# Comparing antibody Fv variants against an endonuclease domain-containing protein

The target was an endonuclease domain-containing protein from Alphaproteobacteria.

Target sequence: MRAPDFIRDRAKQLRHGMTLAERLLWIMLRRNARGMHFRRQHPVGPFILDFYCAEARLCIEIDGPVHDEADRIGRDLRRSAWLEKEGIRILRFTPAEVEFRPAYVLATITQATTGS

Starting Fv, with VH and VL each numbered sequentially: VH: EVQLVQSGAEVKKPGSSVKVSCKASGGDFIFAAISWVRQAPGQGLEWMGAILQVFAEINYAQKFQGRVTITADESTSTAYMELSSLRSEDTAVYYCAREDDDNVSLAYWGQGTLVTVSS VL: NFMLTQPHSVSESPGKTVTISCTRSSGSIRADYVQWYQQRPGSAPTTVIYENSKRASGVPDRFSGSIDSSSNSASLTISGLKTEDEADYYCQSNDSIIETVVFGGGTKLTVL

Co-folded model of the target and the binder:
């Protein structure tokens, strides 16, 4: 899947403004490749994915707080439906899980990348 | 701009220890691994170990396990490598090197510290 | 626990192309990203290639990196050789299982 040029340009901008949880997850992912190569802020179709592994067709996202839970649920459903249609799985973690349970996060991701 | 400045050259006797410092500036100290790499005269690069403070992780090459101690002081942004029970074959230039912000390459290197072990 | 093996030296004439190999002794070359460093006499190493094939900032496009699963190796290719390319070159990979860094033995490139 090749994203439009303006989406790729936006993804480059987002990679420079990472949160603490995003930095920690990136450090974990870049060091534990084992043939599964993650990209940050990866443009695909109309979306920019937090972390994406093409080899496993796996997206990893860190969910932040939102002002309106109903709006967040609606956006998540549309995003999930589009990604499912493209054959992309999603794993979601909270910032707290990444910050305080890194071994759990890494084990969960590793299981997802090695599962069939 | 990340810069690594190491302590000065040292001459040591066999059986003693040396502690080399590496002061980092221009970046976030705890979020990148700091590796220690040595190079004996005319020889290749030899990784000794690394510290990644954000996860409290320290790893050593098996060859140096038991003789090397790597520490860091976040308040001064300084990493340290101490090598004990020095032998003449420990004569080398000792480098600290820091990972890139975005990938695992060792993008930033100190100037090197020559440690000479002689009687 | 794997090793990276490089030829001790290679040489080639200006304007020609040289390839420096880096063979991984166990496990797949694809398992862990390969980096390449250039080191000139008296200086610290500098990054040339990271993540198998990506050029570091400021590195000319005549430098390229690749990996080959069938030979379980990585290669640094330098086309249009210049005398300024004369240096030692090291491949490097992380052992993500035991969380260590592995360097190849280094290759002295001579441009004659």
């Amino acid at each position: 899947m090749r994203a439009p040029d303006f989406i790729r340009d936006r993804a480059k901008q987002l990679r420079h403004g990472m949160t603490l949880a995003e930095r920690l997850l990136w450090i974990m992912l870049r060091r534990n490749a084992r043939g599964m190569h993650f990209r940050r802020q990866h443009p695909v179709g109309p979306f920019i994915l937090d972390f994406y592994c093409a080899e496993a067709r796996l997206c990893i996202e860190i969910d932040g707080p939102v002002h309106d839970e109903a709006d967040r649920i609606g956006r998540d459903l549309r995003r999930s439906a589009w990604l499912e249609k493209e054959g992309i799985r999603i794993l979601r973690f909270t910032p707290a899980e990444v910050e305080f349970r890194p071994a759990y996060v890494l084990a969960t991701i590793t299981q997802a990348t090695t599962g069939s | 701009e990340v810069q690594l400045v190491q302590s000065g050259a040292e001459v040591k006797k066999p059986g003693s220890s040396v502690k080399v410092s590496c002061k980092a500036s221009g970046g976030d100290f705890i979020f990148a691994a700091i590796s220690w790499v040595r190079q004996a005269p005319g020889q290749g690069l030899e990784w000794m170990g690394a510290i990644l403070q954000v996860f409290a992780e320290i790893n050593y090459a098996q060859k140096f396990q038991g003789r090397v101690t790597i520490t860091a002081d976040e308040s001064t942004s300084t990493a340290y490598m101490e090598l004990s029970s020095l032998r003449s074959e420990d004569t080398a230039v000792y480098y600290c090197a820091r990972e890139d912000d975005d990938n695992v390459s060792l993008a930033y290197w100190g100037q090197g510290t020559l440690v000479t072990v002689s009687s | 626990n794997f090793m990276l093996t490089q030829p001790h030296s290679v040489s080639e004439s200006p304007g020609k192309t040289v390839t420096i190999s880096c063979t991984r002794s166990s496990g797949s070359i694809r398992a862990d990203y390969v980096q390449w460093y250039q080191q000139r006499p008296g200086s610290a190493p500098t990054t040339v290639i990271y993540e198998n094939s990506k050029r570091a900032s400021g590195v000319p496009d005549r430098f390229s990196g690749s990996i080959d699963s069938s030979s379980n190796s990585a290669s640094l290719t330098i086309s249009g050789l210049k005398t300024e390319d004369e240096a030692d070159y090291y491949c490097q990979s992380n052992d993500s299982i035991i969380e260590t860094v592995v360097f190849g033995g280094g290759t002295k490139l001579t441009v004659l």

All structures and binding outcomes here were predicted by computer, and none was measured.

## Round 1: VH A33→Q

Glutamine replaced VH A33, a CDR-H1 residue that only grazed target R31. With this substitution, the complex was predicted to be about as stable as before. The glutamine hydrogen-bonded to R31, but such a bond may only repay the cost of taking both groups out of water. Alanine stayed.

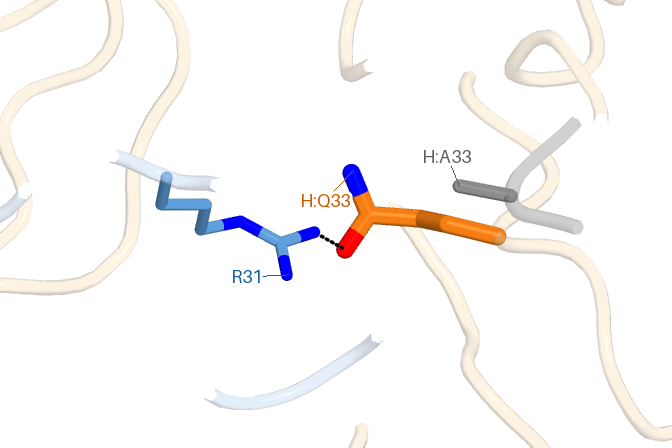
VH A33→Q beside target R31, with the old side chain in gray, the new one in orange and the target in blue. These views use one predicted model apiece and draw its polar contacts as dashes; only those that persist from model to model count as bonds in the text.

## Round 2: VH E99→Y

VH E99 in CDR-H3, which formed salt bridges with target R30 and R31, became tyrosine. Modeling suggested that this greatly loosened binding relative to the starting design. The tyrosine could not be placed reliably, but removing a negative charge between neighboring arginines was a likely cause. Glutamate was retained.

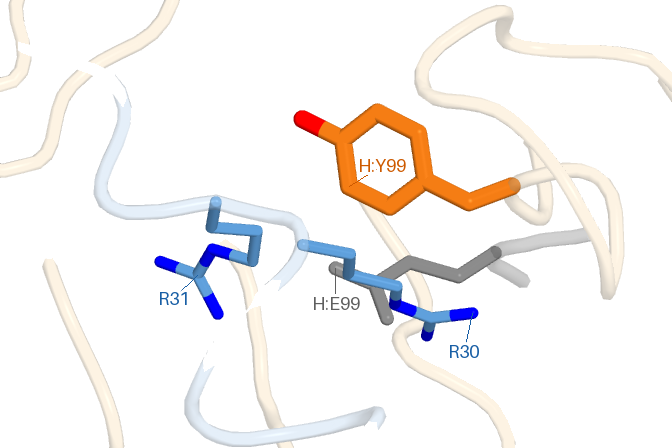
VH E99→Y with target R30 and R31.

## Round 3: VH F31→E / VL S96→Y

VH F31 in CDR-H1, lying against target helix residues L20, R23, L24 and I27, became glutamate. VL S96 in CDR-L3, lightly touching target R31, N32 and R34, became tyrosine. Predicted binding by this variant trailed that of the starting design, and it was dropped.

The glutamate paired with R23 and contacted I27, while VH D28 lost its own salt bridge to R23. The tyrosine rested against target R31, N32 and A33. Giving up hydrophobic contact merely to exchange salt bridges may have hurt, although either substitution could have been responsible.

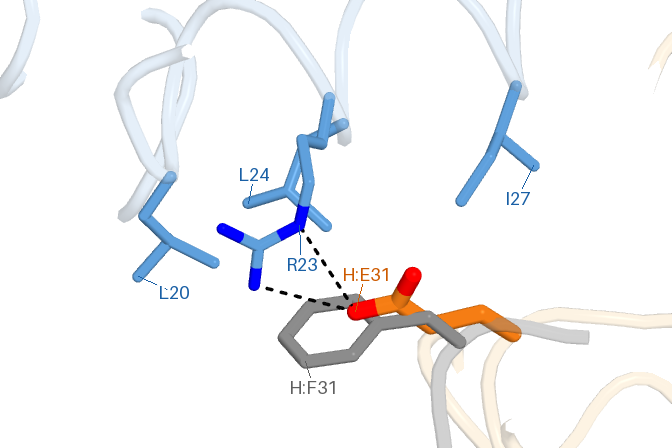
VH F31→E with target L20, R23, L24 and I27.

## Round 4: VH D102→A

Alanine replaced VH D102 in CDR-H3, which had a backbone hydrogen bond to target W26 and a closely packed salt bridge with target R40. Judged against the starting design, this conferred no clear change in predicted binding and was not kept.

The alanine only skimmed target W26, R30 and R40. Meanwhile, target R31 switched partners from VH E99 to VH E57 and VL E99, which may have offset the loss.

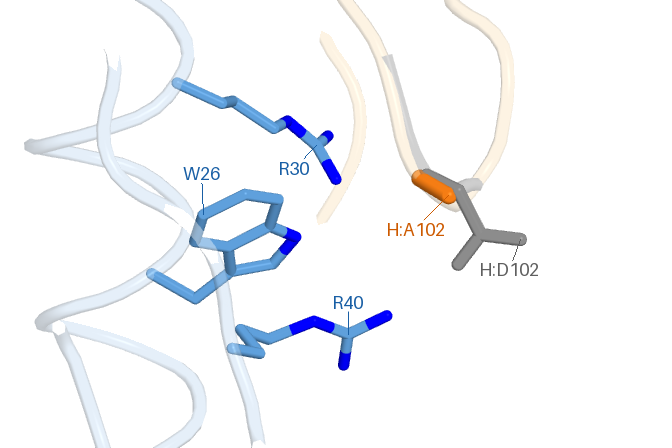
VH D102→A with target W26, R30 and R40, the old binder overlaid on the new pose.

## Round 5: VH F31→L / VL I98→L

Leucine replaced both VH F31, which covered target L20, R23, L24 and I27, and VL I98 in CDR-L3, which had no lasting target contact. Under these substitutions, computed affinity hardly moved, and neither was kept.

VH L31 still reached R23 and I27, while VL L98 found no steady partner. A smaller hydrophobic side chain therefore seemed adequate at VH 31.

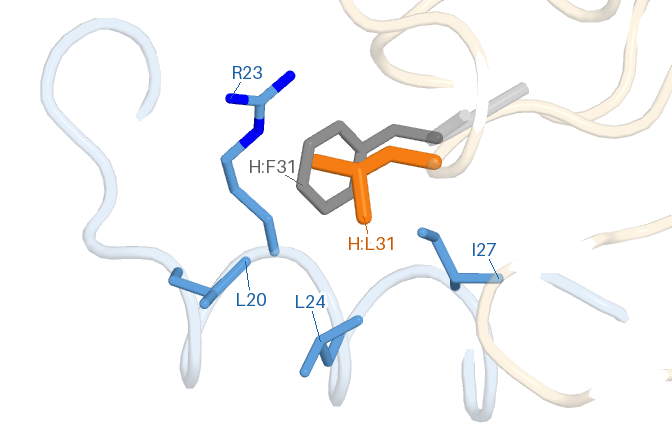
VH F31→L with target L20, R23, L24 and I27.

## Round 6: VL Y33→Q

VL Y33 in CDR-L1, which leaned on target H37, became glutamine. The resulting complex was expected to be about as stable as the starting one, so tyrosine stayed. Glutamine also lay against H37, suggesting that this contact did not require an aromatic ring.

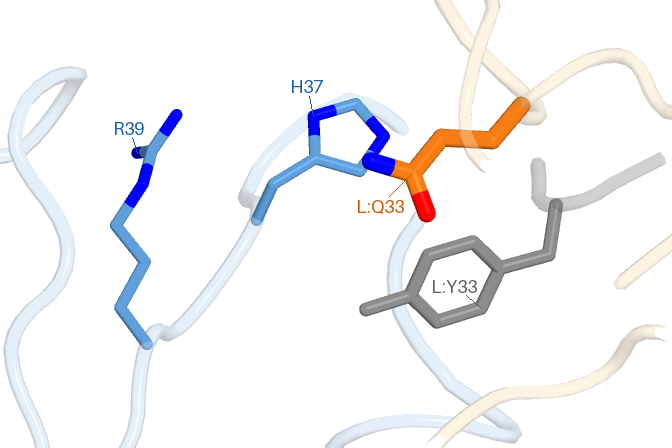
VL Y33→Q with target H37 and R39.

## Round 7: VL A31→L

Leucine replaced VL A31 in CDR-L1, whose backbone hydrogen-bonded to that of target loop residues R34 and G35. The modeled complex suggested tighter binding, making this the best design so far.

The backbone bond to G35 survived, and the bond to R34 gave way to side-chain packing. Arginine has a nonpolar stem beneath its charged tip, which leucine could probably cover better than alanine.

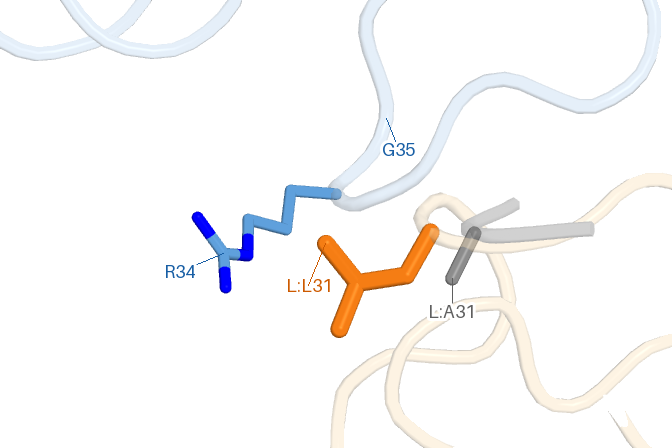
VL A31→L with target R34 and G35.

## Round 8: VH V104→L

VH V104 in CDR-H3, which sat against target R30, became leucine. Predicted binding surpassed that of the best design so far, and the substitution was carried forward alongside VL L31.

Leucine contacted the same arginine. VL S96 gained contact with target N32, while VH D101 lost its backbone hydrogen bond to R30. The longer side chain may have fitted more snugly, though the contacts did not clearly explain the gain.

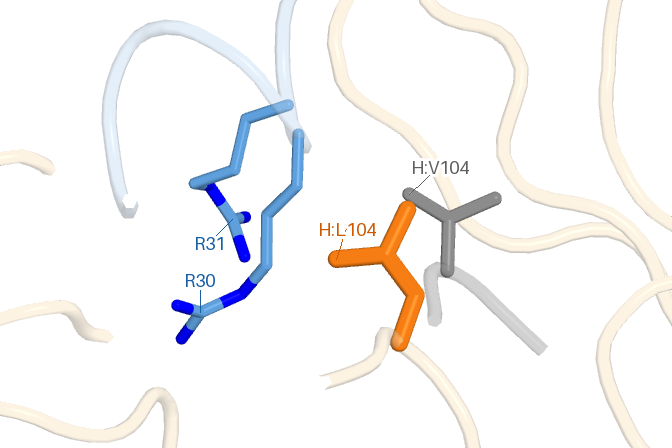
VH V104→L with target R30 and R31.

## Round 9: VL I97→S

Serine replaced VL I97 in CDR-L3, which lay along target R34. Compared with the best design so far, this made little difference to predicted binding, and isoleucine stayed. Serine scarcely reached R34, and VL S96 lost its packing with target N32, so those contacts seemed to contribute little.

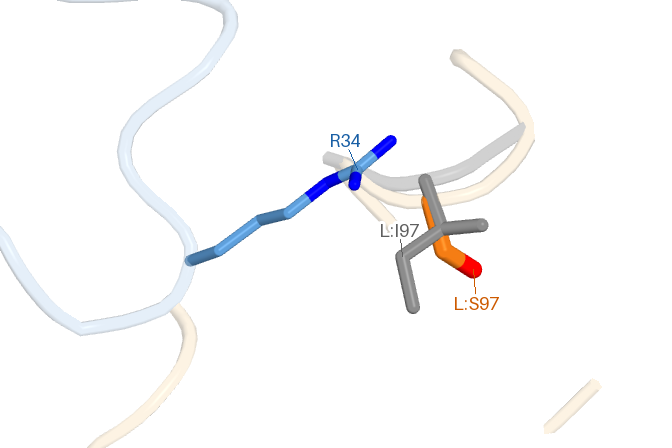
VL I97→S with target R34.

## Round 10: VH E99→Y

VH E99, still bridging target R30 and R31, became tyrosine in the design carrying both new leucines. Predicted affinity moved downward, and glutamate was retained.

Tyrosine only brushed R30. New hydrophobic contacts arose elsewhere, including VH L52 with target I27, but apparently could not make up for the missing charge pairing.

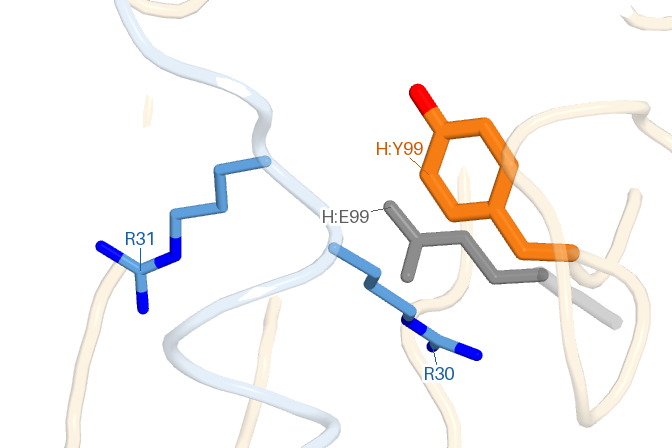
VH E99→Y with target R30 and R31.

## Round 11: VH L104→Y

Tyrosine replaced VH L104, which rested against target R30. With this substitution, the complex was predicted to be much less stable than with the best design so far, so leucine stayed.

Tyrosine still contacted R30, but the loop's backbone hydrogen bonds rearranged. VH D102 lost its bond to target W26, VH D101 bonded to W26 and R30, and VH D100 bonded to R30. The bulky ring may have forced CDR-H3 into a less favorable shape.

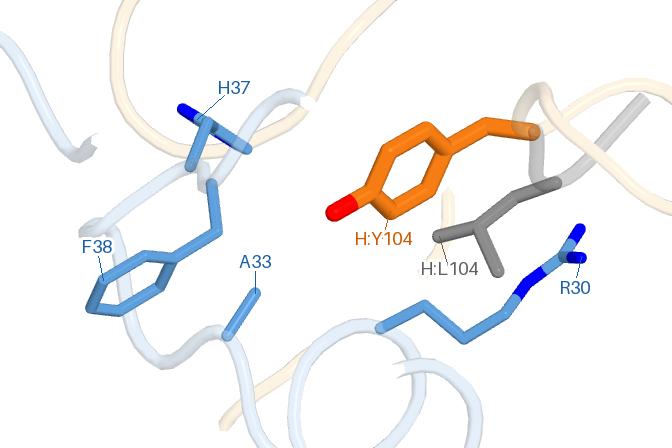
VH L104→Y with target R30, A33, H37 and F38, the old binder overlaid on the new pose.

## Round 12: VL I97→R

VL I97, in contact with target R34, became arginine. The model suggested essentially unchanged binding versus the best design so far, and isoleucine stayed. The new arginine lay against R34 despite their like charges. Together with the serine result, this pointed to a tolerant, perhaps partly exposed position.

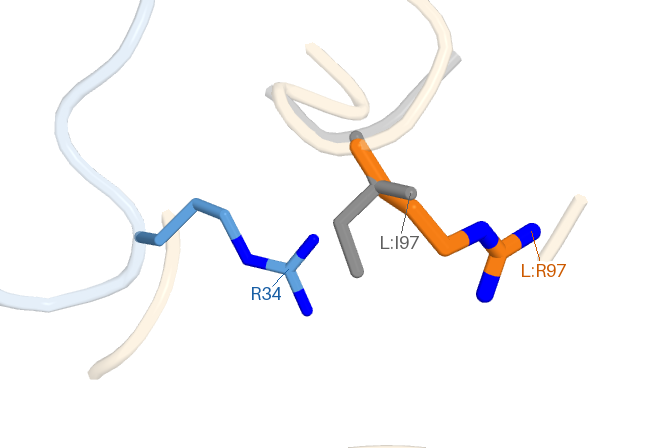
VL I97→R with target R34.

## Round 13: VH A33→Q

VH A33, still in marginal contact with target R31, again became glutamine. Computed binding fell behind that of the best design so far, and alanine was kept.

This time glutamine made no hydrogen bond to R31, which exchanged its salt bridge with VH E99 for one with VH E57. VL I97 also lost contact with target R34. A side chain tolerated in the starting design may have crowded this altered interface.

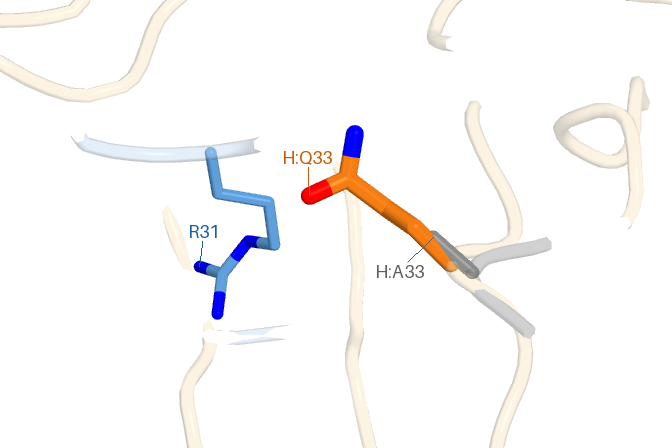
VH A33→Q with target R31.

## Round 14: VH F55→R / VH L104→V

VH F55 in CDR-H2, which covered target L24, I27 and M28, became arginine, while VH L104, against target R30, returned to valine. Judged against the best design so far, the pair greatly diminished predicted binding and was dropped.

Arginine made only glancing contact with M28, whereas valine still met R30. The valine undid round 8's favorable substitution, and placing a charge at a hydrophobic patch probably added to the loss.

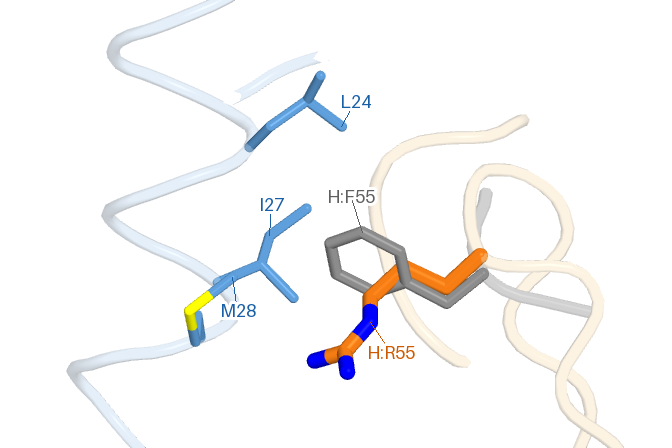
VH F55→R with target L24, I27 and M28.

## Round 15: VH F31→L / VL E99→H

VH F31, then contacting target L20, R23 and I27, became leucine. VL E99 in CDR-L3, just within reach of target N32, became histidine. Under this pair, predicted affinity moved upward, and the variant became the best design so far.

Histidine hydrogen-bonded to N32, while leucine only skimmed the target helix. VH F55 gained contact with target P102, VH E57 paired with target R31, and VH D101 regained its backbone bond to target R30. The histidine's bond may have helped, but neither substitution was tested alone.

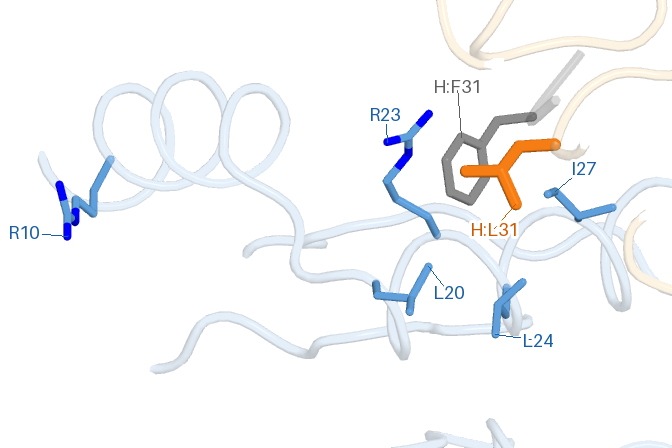
VH F31→L with target R10, L20, R23, L24 and I27.

## Round 16: VL Y33→H / VL S96→H

Histidine replaced both VL Y33, beside target H37, and VL S96, which nestled against target N32 and R34 and hydrogen-bonded with R34. With these substitutions, the complex was predicted to be far less stable, and neither was kept.

VL H33 maintained contact with H37 and added a hydrogen bond. VL H96 still touched R34 but lost the serine's hydrogen bonds and N32 contact, and VL I97 came away from R34. Disrupting this close fit was a plausible cause, though the two effects were not separated.

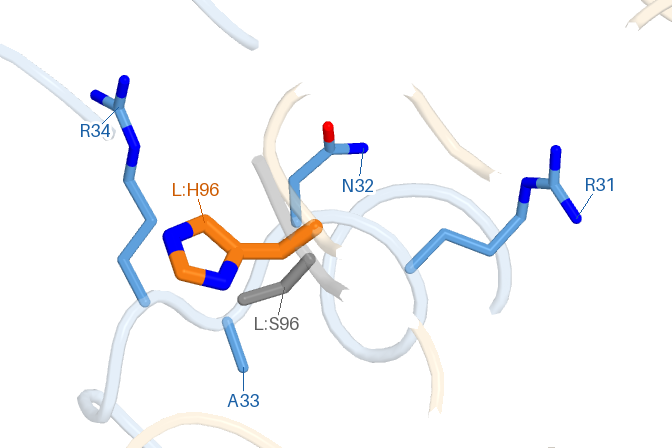
VL S96→H with target R31, N32, A33 and R34.

## The final design

The best design overall came from round 15 and carried VH F31→L / VH V104→L / VL A31→L / VL E99→H. It was predicted to bind far better than the starting design, through a confidently modeled interface.

Final sequence: VH: EVQLVQSGAEVKKPGSSVKVSCKASGGDFILAAISWVRQAPGQGLEWMGAILQVFAEINYAQKFQGRVTITADESTSTAYMELSSLRSEDTAVYYCAREDDDNLSLAYWGQGTLVTVSS VL: NFMLTQPHSVSESPGKTVTISCTRSSGSIRLDYVQWYQQRPGSAPTTVIYENSKRASGVPDRFSGSIDSSSNSASLTISGLKTEDEADYYCQSNDSIIHTVVFGGGTKLTVL

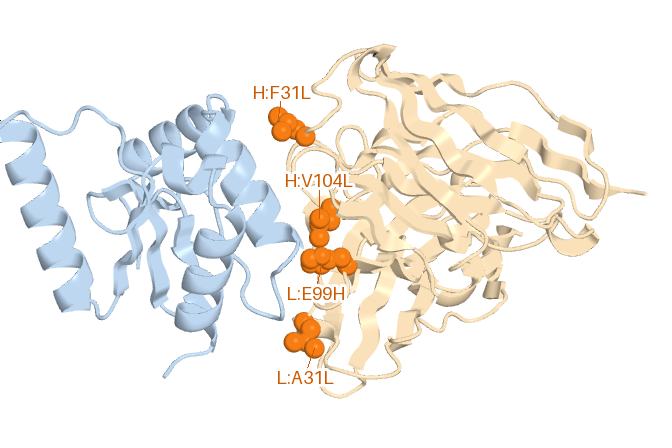
The whole final complex, with the target in pale blue, the binder in pale orange and side chains that differ from the start as orange spheres.

## What this target wants from a binder

On the target's helical surface, the predictions favored an acid at VH 99 to pair with target R30 and R31, and probably a large hydrophobic side chain at VH 55 to cover target L24, I27 and M28. At VH 104, beside target R30, leucine outranked both the smaller valine and the bulkier tyrosine.

Along the target loop, they favored leucine over alanine at VL 31, near target R34 and G35. Evidence from paired substitutions, and thus less certain, supported a small hydrogen-bonding residue at VL 96 and histidine at VL 99 together with leucine at VH 31. VL 97, VL 33 and VH 102 tolerated the single substitutions tried.

The predictions argued against tyrosine at VH 99 or VH 104, glutamine at VH 33 and, more tentatively, charge at VH 31 or VH 55 and bulk at VL 96. A new hydrogen bond or salt bridge was not enough on its own to signal better predicted binding, especially when it displaced an existing one.